# Refining a minibinder against a RelE/ParE family toxin

The target is a RelE/ParE family toxin from a type II toxin-antitoxin system of Rhodovulum sulfidophilum. The binding site spans several of its strands and adjoining helices, where hydrophobic side chains lie among lysines and arginines.

Target sequence: MKIVRTKRYLKDLKRIRATEAEAEAVEQMIATNPEAGDVIQGLRGVRKIRFGLRNKGKSGGGRAIYFLMVNDDVAIMITAYMKKEQSDLTTTQRKAILKMLEDLHDD

Starting minibinder, 89 residues: DEEEEEEKIDEFLEKYKKEAFEFFPDWDISEESLFLLLRLFFRRVRRAIRNGDEELLEDIFNFLALLFGDKDAAYDFLEFLIELVKEFQ

A model of the two together, with the target as the first chain:
């Protein structure tokens, strides 16, 4: 499976101070395991993987990566967040994702 | 019939792969992965144009803006896709 690192994802990794090794470990897990991450309710194809922050303590929380499974061949790395930022996809972003996936997962 | 259509789309898009790649200078993406995305986006834009579905075009734009993190870049790529769809038809 191929990993696509979007411009936004790469900027977010720098902002949350994820090391290249940490990012590569998550990306490799996704590339080798099609069941990686937690499915997001209401957004089929979008998943979230969390990874911890050893040097932040318990109150700092972990970091998360949102990614989109286009098919069995490509995963698009959409964005990355610190848990304490409480960032989430907006309603506009969620709608856009659902429309892009409509033909892939549709019923 | 549908398989033949998909082959014609792939042949068409292959001609524009290098040009499409120029819209992704700050991404870490292979030409193979880019082609898969190009096909995905092309098909969605083509559907929107054929059906007169302005809402779908807006949703495609918003998705591109999310991925690029830059509305101007997303708009430029969407315009490129629209021109490709017009040329294909």
């Amino acid at each position: 499976m191929k990993i696509v690192r979007t411009k936004r994802y790469l900027k977010d990794l720098k902002r949350i101070r994820a090391t290249e090794a940490e990012a590569e470990a998550v990306e490799q897990m996704i590339a080798t395991n099609p069941e990686a991450g937690d499915v997001i309710q209401g957004l089929r194809g979008v998943r979230k993987i969390r990874f911890g922050l050893r040097n932040k303590g318990k109150s700092g929380g972990g970091r998360a990566i949102y990614f989109l499974m286009v098919n069995d061949d490509v995963a698009i790395m959409i964005t990355a967040y610190m848990k304490k930022e409480q960032s989430d996809l907006t309603t506009t972003q969620r709608k856009a994702i659902l429309k892009m996936l409509e033909d892939l997962h549709d019923d | 019939d549908e398989e033949e259509e998909e082959e014609k789309i792939d042949e068409f898009l292959e001609k524009y792969k290098k040009e499409a790649f120029e819209f992704f200078p700050d991404w870490d993406i292979s030409e193979e992965s880019l082609f898969l995305l190009l096909r995905l986006f092309f098909r969605r834009v083509r559907r929107a144009i054929r059906n007169g579905d302005e809402e779908l075009l807006e949703d495609i734009f918003n998705f591109l803006a999310l991925l690029f993190g830059d509305k101007d870049a997303a708009y430029d790529f969407l315009e490129f896709l629209i021109e490709l769809v017009k040329e294909f038809q």

All structures and outcomes here are model predictions, untested by experiment. Each design edits the reference, meaning the best binder so far, and is compared with it. Residues belong to the binder unless marked as the target's.

## 1. Leu66Phe

My read on Leu66Phe is a predicted loss in affinity. In helix 3, Leu66 nestles against target Arg8, Ile78, Gln93 and Ile97. The variant has no reliable placement on the target, perhaps because the ring is too bulky here.

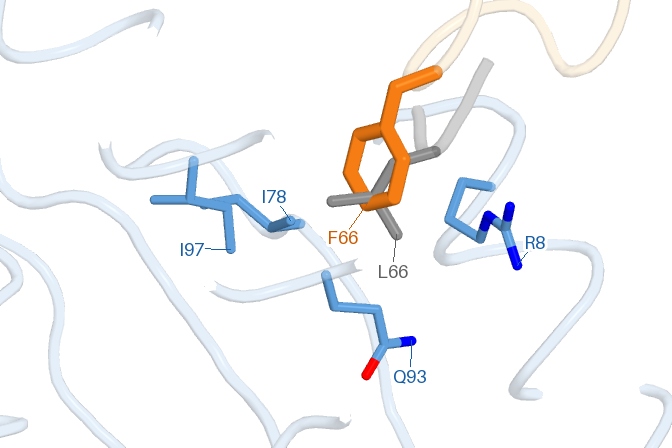
Leu66Phe with target Arg8, Ile78, Gln93 and Ile97; old side chain gray, new one orange, target residues blue. Here and below, any dashes link polar atoms that lie close in one sampled model; only those that persist from model to model count as bonds in the text.

## 2. Leu40Asn/Phe63Thr/Asp70Asn

As far as predicted binding goes, Leu40Asn/Phe63Thr/Asp70Asn is highly detrimental. Leu40 in helix 2 meets target Met100, Phe63 in helix 3 covers target Leu68, Ala96, Ile97 and Met100, and loop residue Asp70 grazes target Lys7. No dependable complex emerges. Lost hydrophobic surface is a likely cause, though no single edit can be blamed.

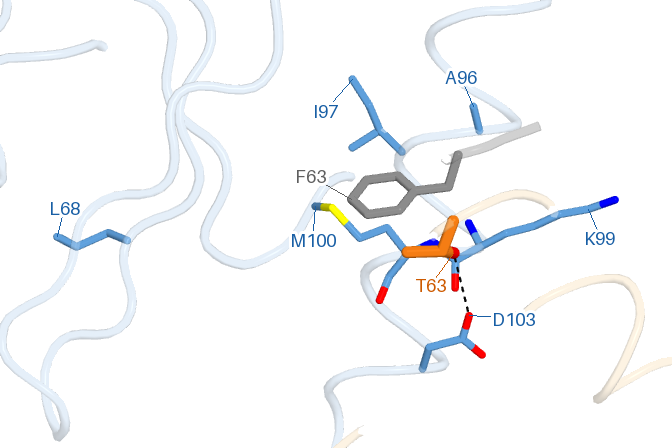
Phe63Thr with target Leu68, Ala96, Ile97 and Met100.

## 3. Asp59Phe

The Asp59Phe variant is predicted to bind about as well as the reference. This helix 3 position keeps touching target Lys95 and Lys99 and adds target Ala96, while Ile60 reaches target Met100. Both Asp59 and Glu55 lose salt bridges to target Lys95, so packing may offset lost charge pairing. Asp59 stays.

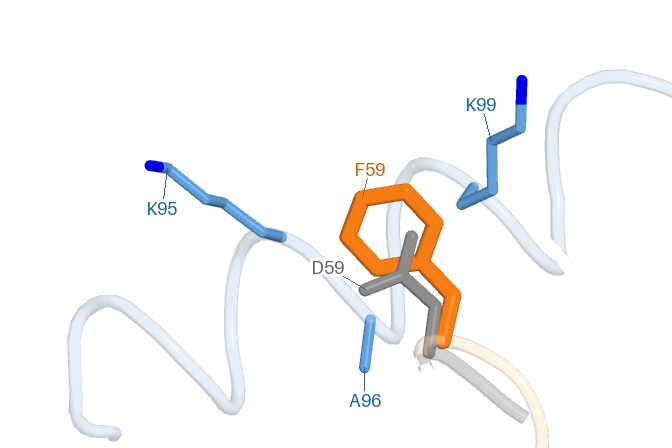
Asp59Phe with target Lys95, Ala96 and Lys99.

## 4. Ala73Glu

When it comes to Ala73Glu, modelled binding gets better. Ala73 in helix 4 has no lasting target contact, whereas the longer, negatively charged glutamate reaches target Lys7 and forms a salt bridge. This design becomes the reference.

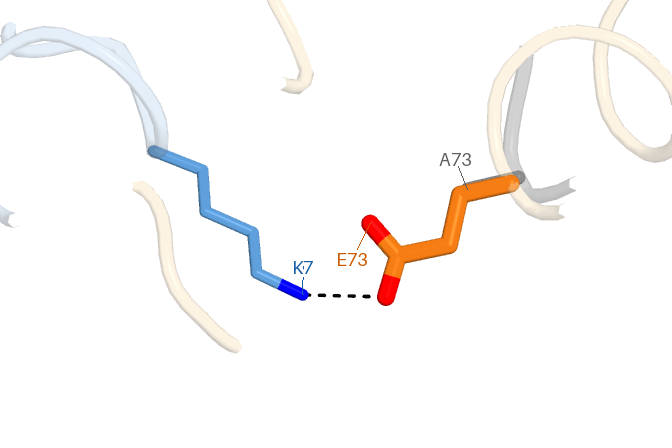
Ala73Glu with target Lys7.

## 5. Trp27Gln

Checked in silico, Trp27Gln looks like a major downgrade. From its loop, Trp27 lies across target Val4, Thr6 and Lys7. With glutamine the model finds no convincing pose, suggesting that the broad indole ring is an anchor.

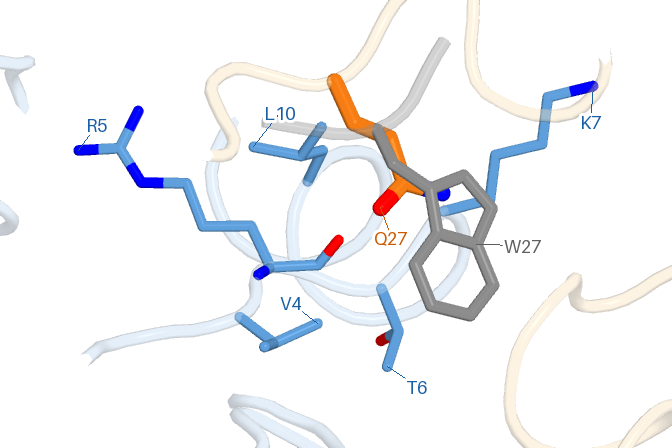
Trp27Gln with target Val4, Thr6 and Lys7.

## 6. Leu66Ala

I read Leu66Ala as a large predicted loss in affinity. Alanine removes most of the side chain that meets target Arg8, Ile78, Gln93 and Ile97, and the binder's placement becomes uncertain. With phenylalanine also unfavorable, leucine's size and shape seem to matter.

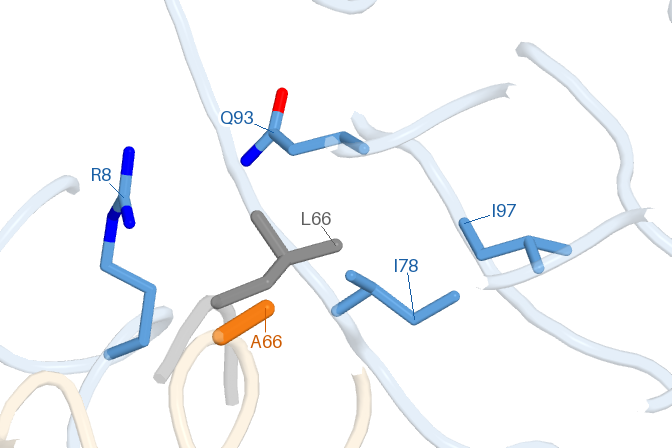
Leu66Ala with target Arg8, Ile78, Gln93 and Ile97.

## 7. Phe68Leu

For computed target binding, Phe68Leu is strongly detrimental. Phe68 in helix 3 only brushes target Lys7 and Arg8, yet the variant has no trustworthy pose. Those contacts do not explain the result; the ring may support the binder's own fold.

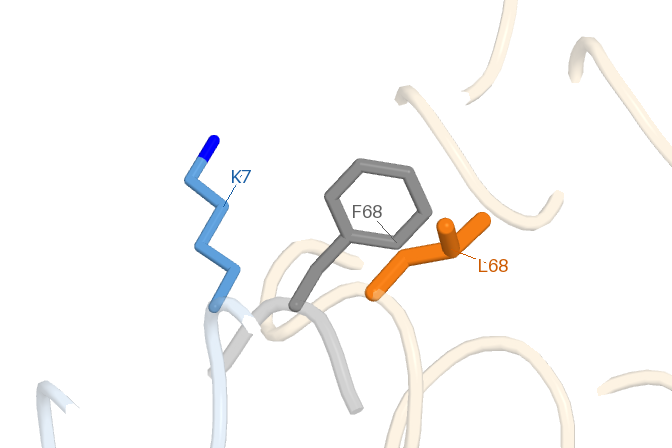
Phe68Leu with target Lys7.

## 8. Asp26Asn

Asp26Asn is expected to leave the binder about as able to bind. The loop residue still touches target Lys7 but loses its salt bridge, which may be dispensable because Glu73 pairs with the same lysine. The reference keeps Asp26.

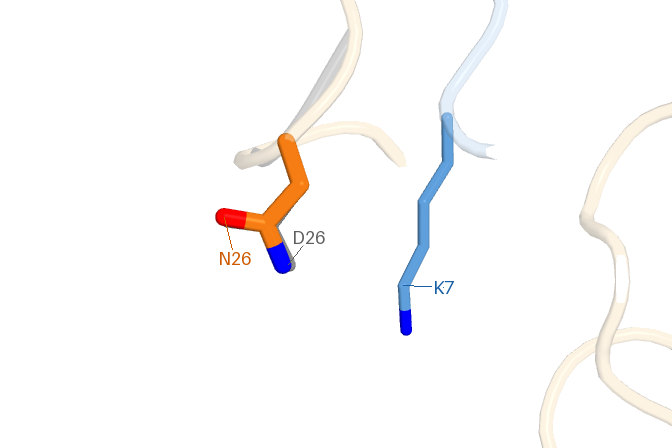
Asp26Asn with target Lys7.

## 9. Arg44Lys

With Arg44Lys, predicted binding improves. This helix 2 position retains its contact with target Met100 and its salt bridge to target Asp103, while its hydrogen bond shifts from the backbone of target Met100 to that of target Lys99. Such similar contacts leave the gain unexplained. Lys44 is carried forward.

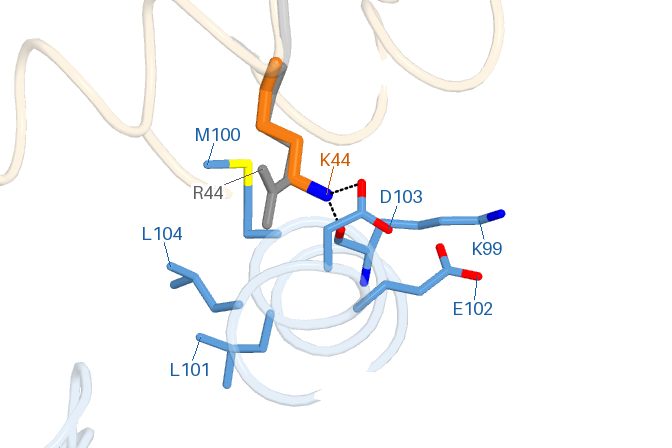
Arg44Lys with target Lys99, Met100 and Asp103.

## 10. Leu66Ala

Checked computationally on the updated reference, Leu66Ala looks like a downgrade. This time there is a pose: Ala66 touches target Gln93 and Ile97 and hydrogen-bonds through its backbone to target Arg8, but no longer packs against target Arg8 or Ile78. Glu55 and Asp59 switch their salt bridges from target Lys95 to Lys99. Alanine again seems too small.

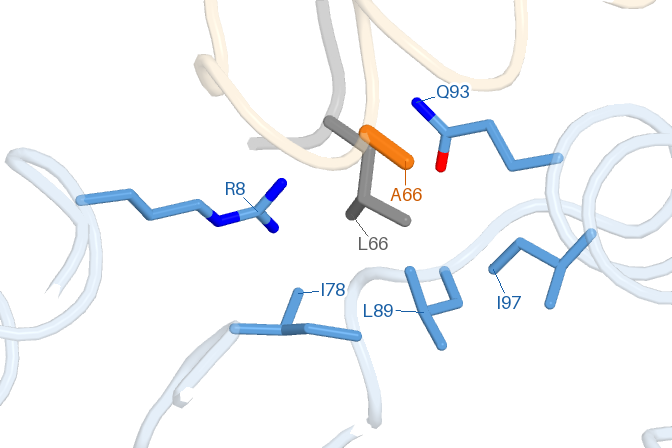
Leu66Ala with target Arg8, Ile78, Gln93 and Ile97.

## 11. Trp27Thr

My reading of Trp27Thr is a steep drop in predicted affinity. The model cannot settle on a binding mode. Short, branched threonine presumably cannot span target Val4, Thr6 and Lys7 as tryptophan does.

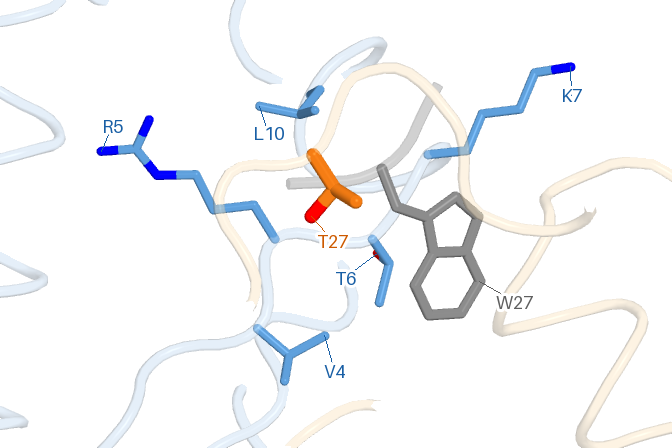
Trp27Thr, laid onto the earlier design's pose, with target Val4, Thr6 and Lys7.

## 12. Asp28Glu/Glu32Tyr/Leu40Phe

As far as modelled binding goes, Asp28Glu/Glu32Tyr/Leu40Phe is highly beneficial. In the loop, Glu28 preserves the backbone hydrogen bond and salt bridge with target Arg5 and also reaches target Leu10. In helix 2, Tyr32 touches target Lys2 without the former salt bridge, and Phe40 adds target Met69 to contacts with target Met100 and Leu104.

Elsewhere, Leu56 gains target Lys99, while Phe41 leaves target Met100 and Phe63 leaves target Leu68. Larger side chains may fill the interface better, but their contributions cannot be separated. All three enter the reference.

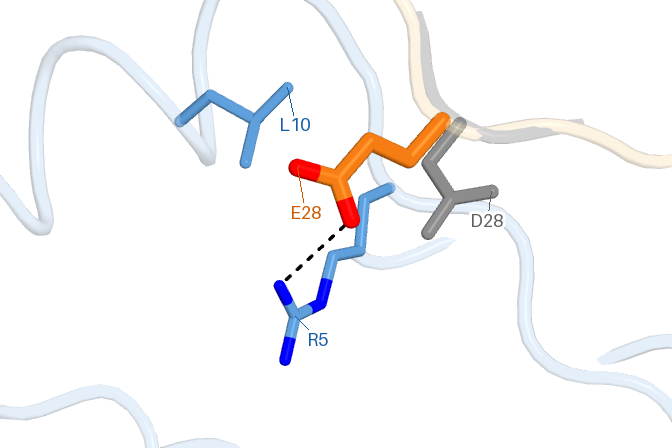
Asp28Glu with target Arg5 and Leu10.

## 13. Asp59Ser

The Asp59Ser variant is predicted to bind much like the reference. Serine keeps contact with target Ala96 and Lys99 but gives up the salt bridge to target Lys95. As with phenylalanine, that pairing appears optional. Asp59 remains.

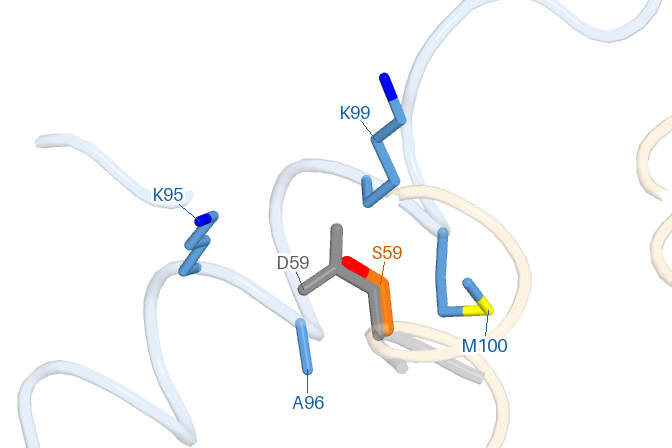
Asp59Ser with target Lys95, Ala96 and Lys99.

## 14. Ser30Asp

Turning to Ser30Asp, computed binding gets better. Ser30 in the loop makes no consistent target contact, while aspartate rests against target Lys2. Opposite charges may help, although no salt bridge is seen. This is the new reference.

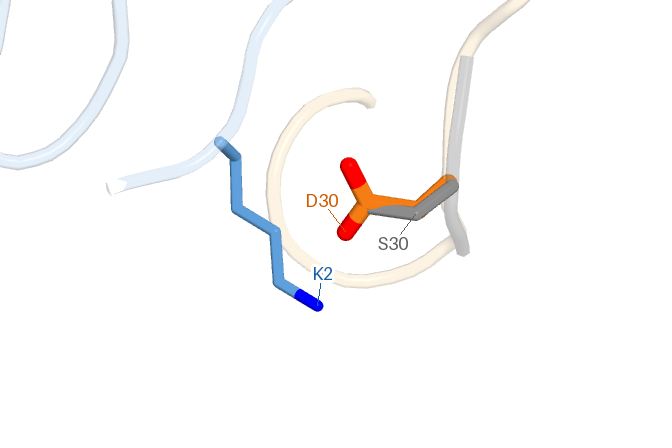
Ser30Asp with target Lys2.

## 15. Ser33Ala

In silico, Ser33Ala looks like a step down. Ser33 in helix 2 sits against target Val74; alanine loses that contact and only skims target Val4. Asp30 gains a salt bridge to target Lys2, apparently too little to compensate.

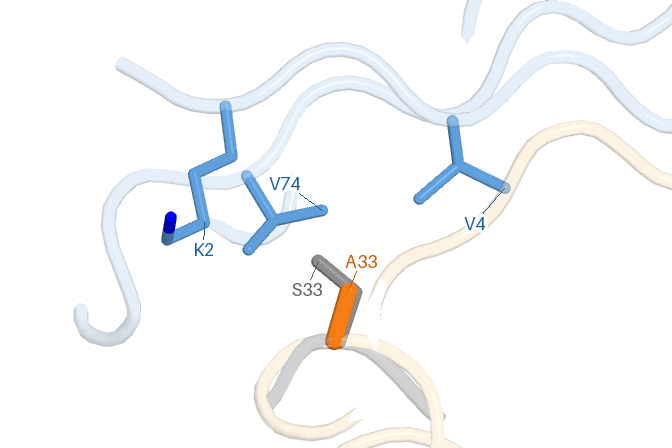
Ser33Ala with target Lys2, Val4 and Val74.

## 16. Glu73Leu

My read on Glu73Leu is a predicted decline in affinity. Leucine still touches target Lys7 but cannot form the salt bridge. Since glutamate outperforms both alanine and leucine, its charge probably supplies the advantage.

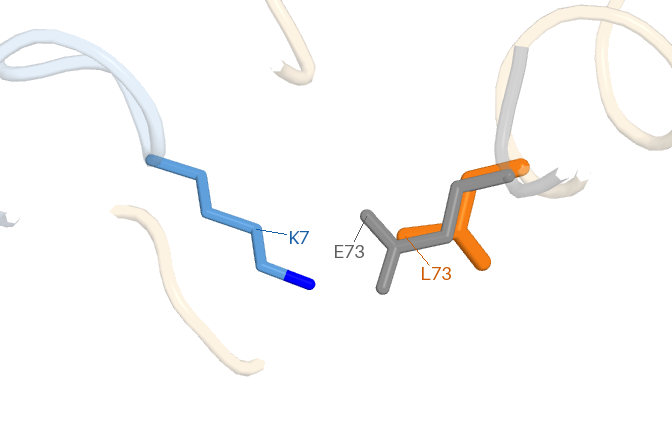
Glu73Leu with target Lys7.

## 17. Trp27Gln

For predicted binding on this later reference, Trp27Gln is severely detrimental. Again no credible pose appears. The intervening gains evidently cannot replace tryptophan's coverage of target Val4, Thr6 and Lys7.

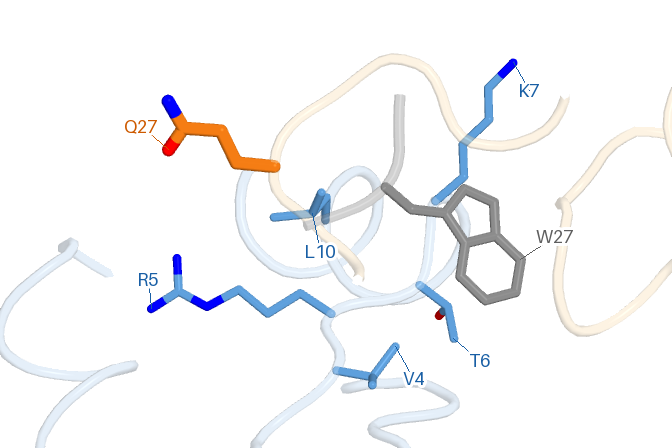
Trp27Gln, laid onto the earlier design's pose, with target Val4, Thr6 and Lys7.

## 18. Leu36Lys

Leu36Lys is expected to leave the binder less able to bind. This helix 2 position trades target Val70 for target Val74 and a salt bridge with target Asp72. Tyr32 moves its hydrogen bond from target Asp73 to the backbone of target Asp72 and touches target Lys2, while Phe63 loses target Ala96. The new charge pair seemingly fails to repay the disturbed packing.

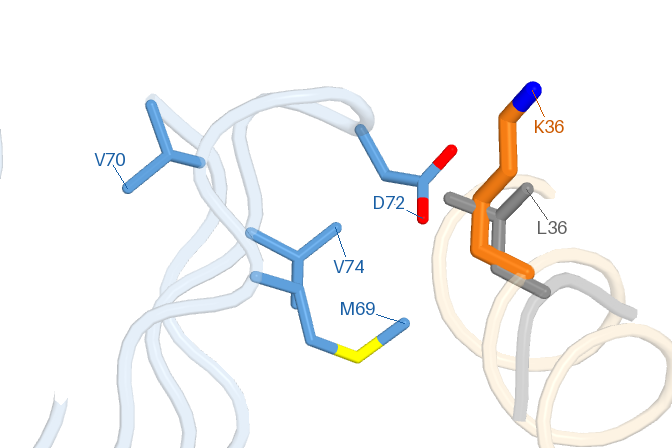
Leu36Lys with target Val70, Asp72 and Val74.

## 19. Leu67Val

When it comes to Leu67Val, modelled binding gets worse. This helix 3 residue keeps its contact with target Thr6 and its backbone hydrogen bond to target Arg8. The shorter valine no longer reaches target Ile78, which plausibly accounts for the loss.

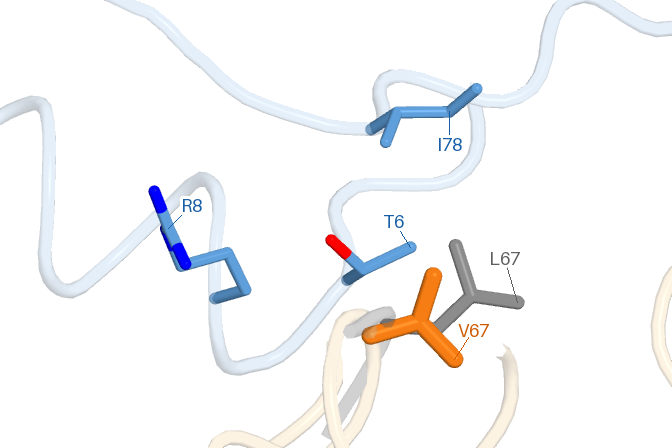
Leu67Val with target Thr6, Arg8 and Ile78.

## What this target wants from a binder

The best binder is design 14, carrying Asp28Glu/Ser30Asp/Glu32Tyr/Leu40Phe/Arg44Lys/Ala73Glu. It is predicted to bind far better than the start, with a confidently modelled interface.

Final sequence: DEEEEEEKIDEFLEKYKKEAFEFFPDWEIDEYSLFLLLRFFFRKVRRAIRNGDEELLEDIFNFLALLFGDKDEAYDFLEFLIELVKEFQ

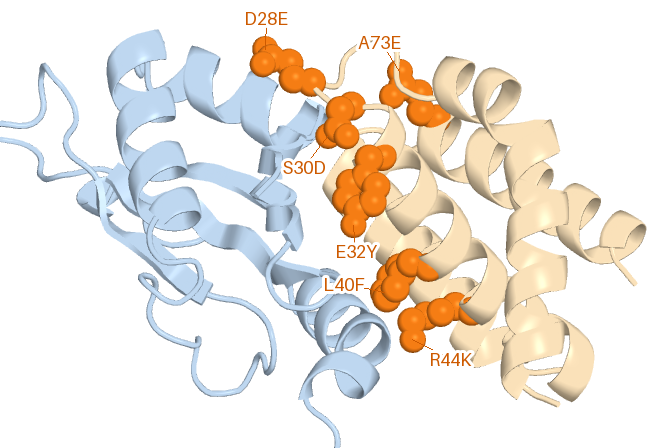
The final complex, target pale blue and binder pale orange, with side chains that differ from the start as orange spheres.

The predictions favor a well-fitted hydrophobic center: tryptophan at 27 over target Val4, Thr6 and Lys7, leucines at 66 and 67 against target Ile78, and leucine at 36 beside target Val70. Phe40 and Phe63 cover target Met100, though neither is tested alone. Ser33 and Phe68 are also worth keeping.

Around that center, they favor acidic residues at 73 and 30, facing target Lys7 and Lys2, and lysine at 44 near target Asp103. Glu28 and Tyr32 are supported as a set with Phe40. Positions 26 and 59 tolerate losing their charge.

The models argue against small or polar replacements for Trp27, shrinking Leu66 or Leu67, enlarging Leu66 to phenylalanine, and giving up packing at position 36 for a salt bridge.